Fitting a Minibinder to a Transcriptional Regulator

How do you grip a helical surface where oily leucines and methionines lie beside charged side chains? A binder must cover the first kind without stranding the second away from water or a partner. That is the problem this transcriptional regulator poses for a 75-residue minibinder. All structures and binding effects here are computed, not measured, and may be mistaken.

The target sequence is MQTETKPKVLNRLSRIEGQVRGIARMVEDDRYCVDLLTQLQAVRAALHRVETEVLRDHLDHCVMGAMTGDDPEDRKAKAGELIELLARASR

The starting binder is QSLEELLLNIVSEDDIKNFVREAYKFAEQVVERTGSPEAIRIKNEFRRELKKSSSPAEAFIVAILKAKELLRALQ

Predicted starting complex, target first:
């Protein structure tokens, strides 16, 4: 993971951790279930943003590796990795 | 030719540019087949991000991420 990406991801995860703790407090306080579901959806959306950031960082490495590599087999291995990313995303 | 087959055959920058074009065509096909508001949103974002892209590598990353979003939306 690149130097500038790691602190961004950690900051997002720290905010998500706070959101999850806030949801736990809402459960303790008997808040409306619709309010809880709304906050759970917000946490899921925030996690998807983290996933995208991690994937973008990884894809940047894959494309750079292919562009700077002179080994055709290495390029094909990188392509296989990208195919796995697409297959996993569709699940 | 599927997006997976295109990825396997990338050996040059021209192949990367071709993948980007085919991924956008995939987005158009999903919108045409489904009419889904989510697919329409993804295609519009794809177009906007491609206009902002300053390199084939950047456009390639956009195309991969948008293909992922489209495949998830088809679930």
């Amino acid at each position: 993971m690149q130097t500038e990406t790691k602190p961004k991801v950690l900051n997002r995860l720290s905010r998500i951790e706070g959101q999850v703790r806030g949801i736990a407090r809402m459960v303790e306080d008997d808040r409306y279930c619709v309010d809880l579901l709304t906050q759970l959806q917000a946490v899921r959306a925030a996690l998807h943003r983290v996933e995208t950031e991690v994937l973008r960082d990884h894809l940047d490495h894959c494309v750079m590796g292919a562009m700077t590599g002179d080994d055709p087999e290495d390029r094909k291995a990188k392509a296989g990795e990208l195919i796995e990313l697409l297959a996993r995303a569709s699940r | 030719q599927s997006l997976e087959e295109l990825l396997l055959n990338i050996v040059s920058e021209d192949d990367i540019k071709n993948f980007v074009r085919e991924a956008y065509k995939f987005a158009e096909q999903v919108v045409e087949r489904t009419g889904s508001p989510e697919a329409i949103r993804i295609k519009n974002e794809f177009r906007r991000e491609l206009k902002k892209s300053s390199s084939p590598a950047e456009a390639f990353i956009v195309a991969i991420l948008k293909a992922k979003e489209l495949l998830r939306a088809l679930q």

Each candidate makes one or more swaps in the incumbent, the best design so far, and is compared with it. Swaps always name binder residues.

Should we worry about E4F/E13W? E4, in the first helix, rests against target I83, while E13, in the second, grazes target M67. Yes, binding is predicted to worsen, and the starting design stays. No reliable bound arrangement emerges. Trading surface charges for bulky rings may be unfavorable, but neither swap can be singled out.

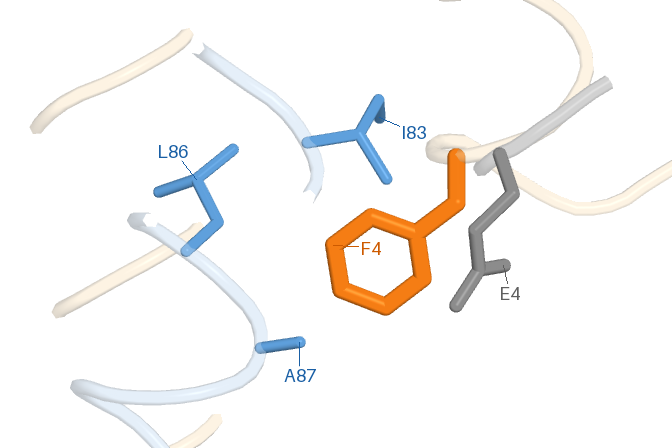
E4F beside target I83, L86 and A87, with the old side chain gray, the new one orange and target residues blue. Dashes in these pictures mark polar contacts in a single prediction; only those that persist from model to model count as bonds in the text.

Does S12N/S53A/L65I improve predicted affinity? Loop residues S12 and S53 have no lasting contact, and L65, in the fourth helix, lies against target R56 and L59. Yes, it improves, and this candidate becomes the incumbent. I65 now meets target L55 and R56, N12 brushes target T68, and A53 makes no steady contact. Isoleucine's branched shape may fit better here, though the swaps share the credit.

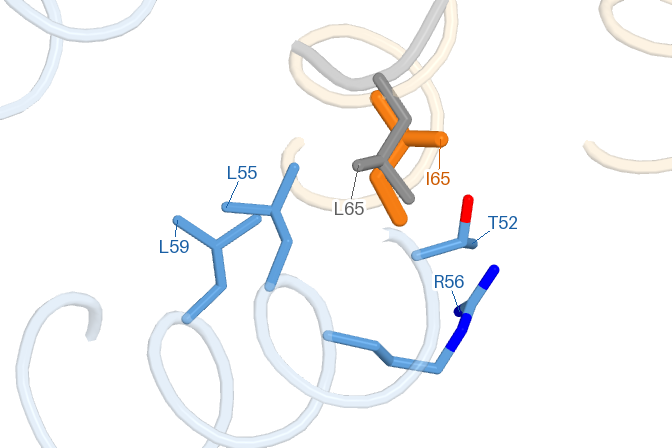
L65I with target T52, L55, R56 and L59.

Is I10V/E69R beneficial, detrimental or neutral? Loop residue I10 leans on target M67, and E69, in the fourth helix, skims target H48 and T52. It is predicted to be strongly detrimental, with no dependable docking. Valine may fall short of the methionine, or reversing the charge at 69 may be costly.

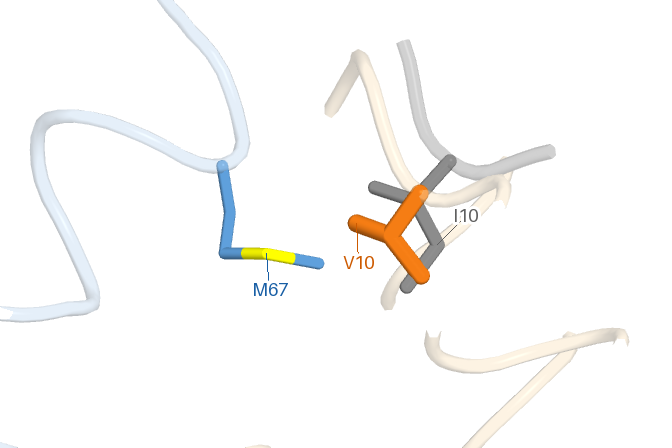
I10V overlaid on the earlier design's pose, near target M67.

Might N12H/I16F/K68N harm binding? N12 grazes target T68, and I16, in the second helix, sits against it. K68, in the fourth, forms a salt bridge with target E51 and lies along target L55 and L85. Yes, predicted binding is far worse, and the binder's placement is uncertain. Short, neutral asparagine cannot supply that bridge, a plausible cause, though the other swaps may contribute.

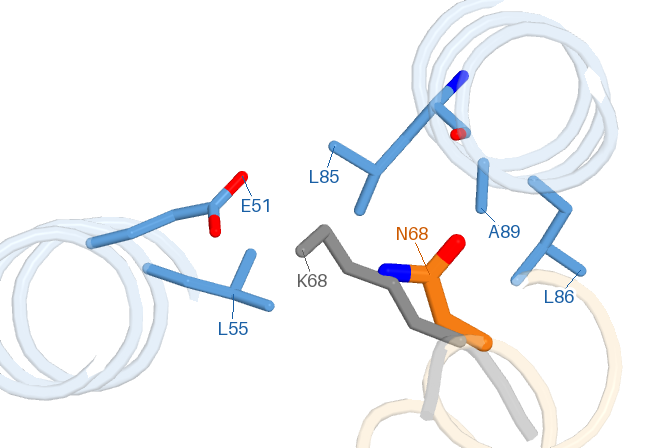
K68N overlaid on the earlier design's pose, among target E51, L55 and L85.

Can L7K/I65V raise affinity? L7, in the first helix, nestles against target L82 and I83, while I65 meets target L55 and R56. No, computed affinity drops sharply, and no convincing complex forms. Lysine would bring a charge into an oily patch and valine would cover less surface, so either could be responsible.

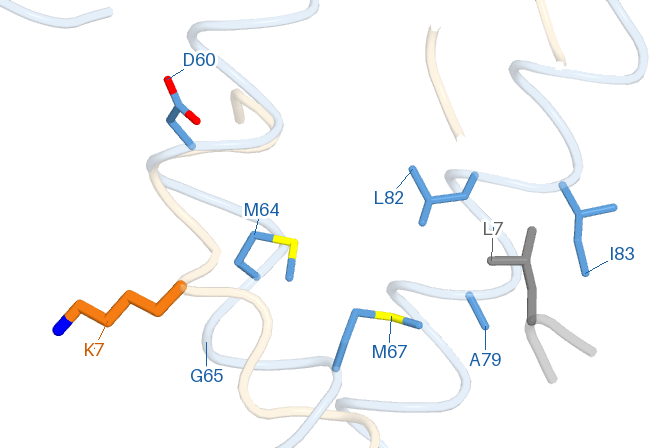
L7K overlaid on the earlier design's pose, near target A79, L82 and I83.

How would you classify I16L/R72E? I16 touches target T68, and R72, in the fourth helix, makes a salt bridge with target E51. The pair is predicted to be highly beneficial and joins the incumbent. L16 keeps the T68 contact, and E72 rests on target A89 despite lying near the like charge of E51. Binder I65 gains contact with target T52, and binder E69 with target H48, while binder Q75 loses hydrogen bonds to the backbone of target A89 and R91. A small reseating of the fourth helix may outweigh these losses, but the contacts do not fully explain the gain or assign it to either swap.

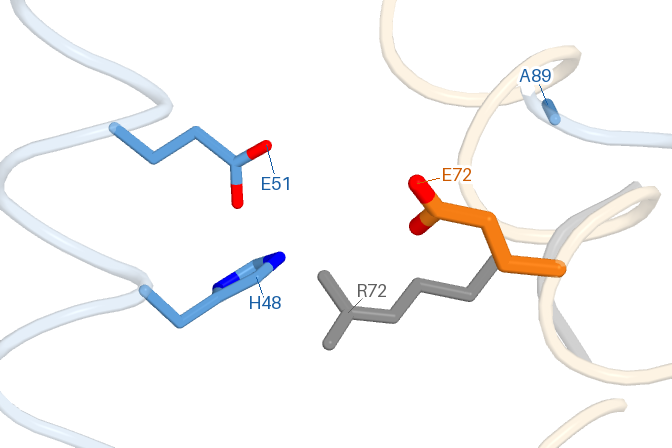
R72E with target H48, E51 and A89.

Is there cause for concern in E13I? E13 now only brushes target T68. Yes, binding is expected to suffer greatly, and the binder finds no trustworthy position. So faint a contact does not explain this. Since tryptophan here was also part of a losing candidate, an exposed polar residue may matter to the binder itself.

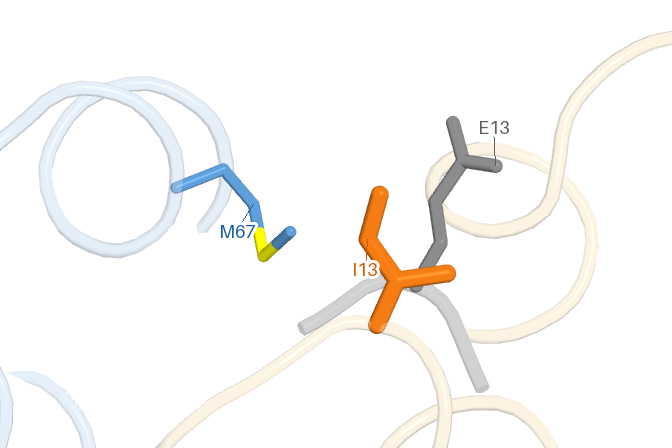
E13I near target M67.

Would E69D improve affinity? E69 now lies against target H48 and hydrogen-bonds to it. Yes, predicted affinity rises, and the swap is kept. D69 preserves the hydrogen bond without the wider contact. Aspartate is one carbon shorter, so it may hold the same bond with less flexibility to give up.

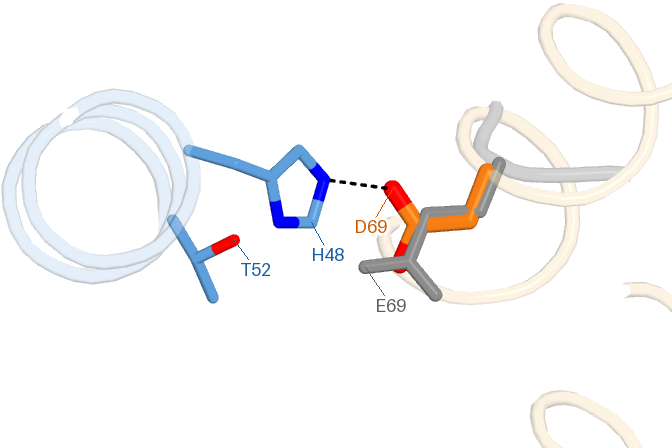
E69D with target H48 and T52.

Does L7F/A57W help, hurt or do nothing? L7 sits against target L82 and I83, and A57, in the fourth helix, just reaches target M64. It hurts badly in the prediction, leaving no credible bound structure. Both swaps keep a hydrophobic character but add bulk, so crowding is a reasonable guess.

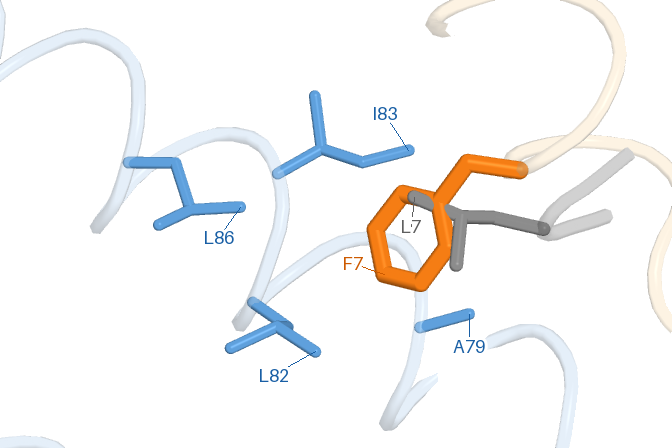
L7F among target A79, L82, I83 and L86.

Should E4Y/L71Y/Q75W make us uneasy? E4 touches target I83, and L71, in the fourth helix, touches target L86 and A89. The terminal Q75 lies by target S90 and R91 and hydrogen-bonds to the S90 backbone. Yes, predicted binding is much poorer, and the docking is unresolved. The rings may be too large for this edge of the site, and glutamine's hydrogen bond is put at risk.

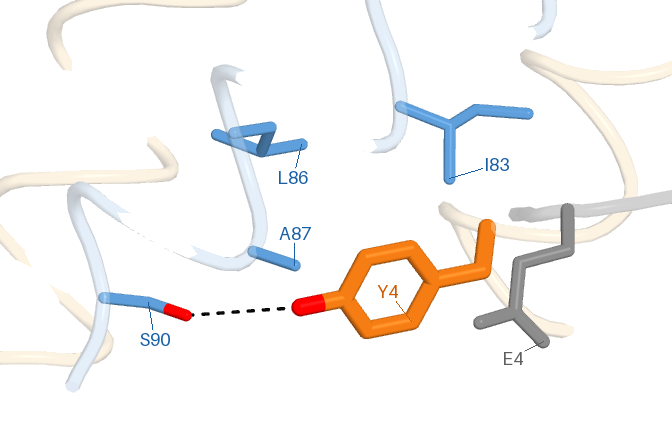
E4Y with target I83, L86, A87 and S90.

Is affinity any higher with L8H/I10Y/V11E? L8, in the first helix, contacts target I83, while loop residues I10 and V11 contact target M67 and R75 respectively. No, modelled affinity falls steeply, with no reliable placement. Glutamate beside arginine might seem attractive, but making this whole stretch more polar probably sacrifices hydrophobic packing.

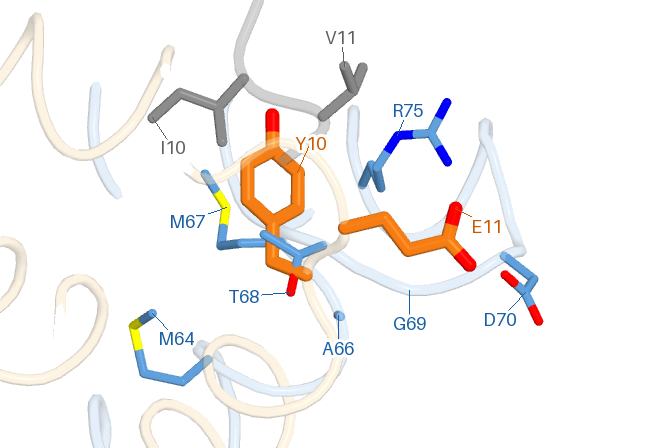
I10Y/V11E overlaid on the earlier design's pose, near target M67, T68 and R75.

Where does L8F/L16S/L71I belong, among gains, losses or ties? L8 meets target I83, L16 meets target M64 and T68, and L71 meets target L86 and A89. It is a large predicted loss, without a settled complex. Serine would remove most of an oily contact, and the other swaps reshape theirs, so the cause cannot be isolated.

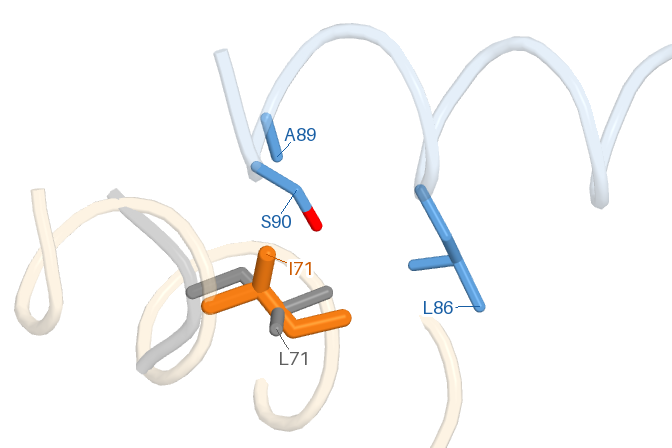
L71I overlaid on the earlier design's pose, by target L86, A89 and S90.

Could E4W spoil binding? E4 rests against target I83. Yes, binding is predicted to be far worse, even though W4 touches both I83 and target L86. Added contact cannot account for that. Every aromatic tried at position 4 appears in a losing candidate, which suggests that this spot favors a smaller or charged side chain.

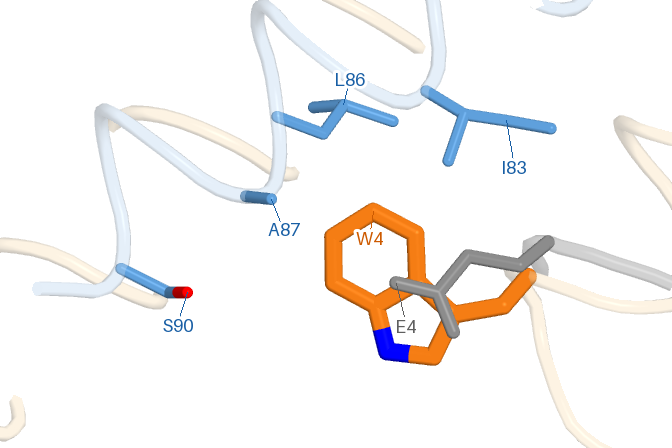
E4W with target I83, L86, A87 and S90.

Does K68Q make for a tighter complex? K68 pairs with target E51 while lying along target L55 and L85. No, predicted affinity drops a long way. Q68 touches target A89 instead, giving up the salt bridge and the leucines. Together with the asparagine candidate, this suggests that lysine does double duty, its carbon chain covering oily surface and its tip answering the charge.

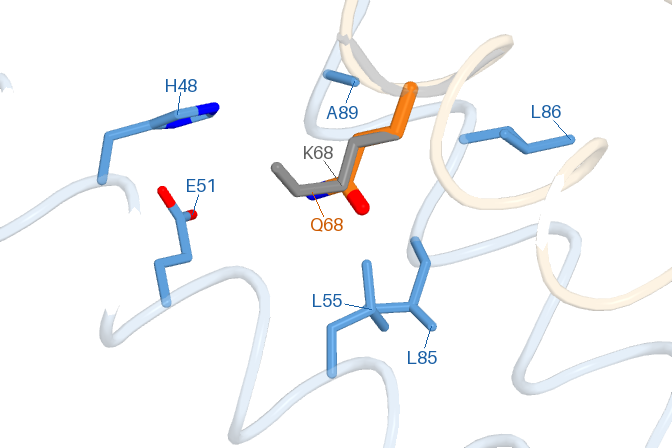
K68Q among target E51, L55, L85 and A89.

What is your verdict on V11L/A57L? V11 leans on target R75, and A57 lightly touches target M64. The pair is predicted to be very detrimental, and no bound arrangement is convincing. Both side chains grow, so space may be tight, as the earlier tryptophan at 57 also hints, though neither position was varied alone.

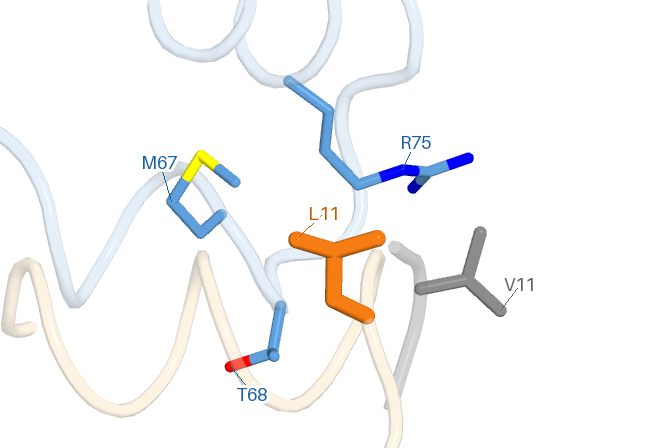
V11L overlaid on the earlier design's pose, near target M67, T68 and R75.

Need we fear V62D? V62, in the fourth helix, makes only glancing contact with target R56. No, predicted binding is about the same, and the incumbent stays. D62 forms a salt bridge with R56, and binder I61 also comes to touch that arginine, but binder E49 loses its own bridge to it. One partner appears simply to replace another.

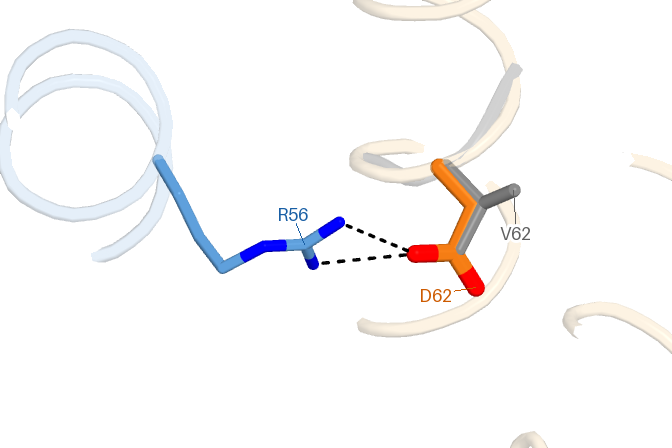
V62D beside target R56.

The best design overall carries S12N/I16L/S53A/L65I/E69D/R72E. It is predicted to bind far better than the start, and its modelled interface is a confident one.

Its sequence is QSLEELLLNIVNEDDLKNFVREAYKFAEQVVERTGSPEAIRIKNEFRRELKKASSPAEAFIVAIIKAKDLLEALQ

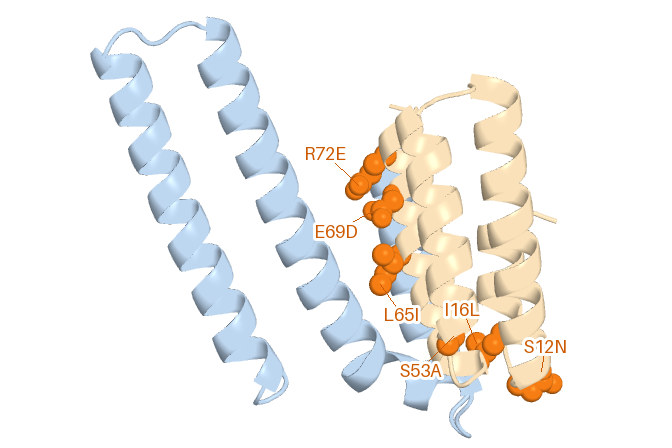
The whole final complex, with the target pale blue, the binder pale orange and side chains that differ from the start as orange spheres.

What, then, does this target want? The predictions favor a close-fitting hydrophobic face. Binder L7 and L8 cover target I83, with L7 also on L82, while binder I10, V11 and L16 meet target M67, R75 and the M64/T68 pair respectively. In the fourth helix, F60, I61, I64, I65 and L71 cover the target surface that includes L55, L59, M64, L82 and L86. Support for these comes from contacts and combined swaps, so individual preferences remain tentative.

Around that face, the predictions favor lysine at 68 for target E51, a short aspartate at 69 for target H48, and an acidic partner for target R56, supplied by E49. Q75 holds the backbone of target S90, and E72 is favored in company with L16 despite its like-charged neighbor. The clearest things to avoid are a neutral amide at 68 and large hydrophobic replacements for the glutamates at 4 and 13. Extra bulk at 7 or 57 and polar residues on the oily face also look risky, and a new contact or salt bridge alone does not promise better predicted binding.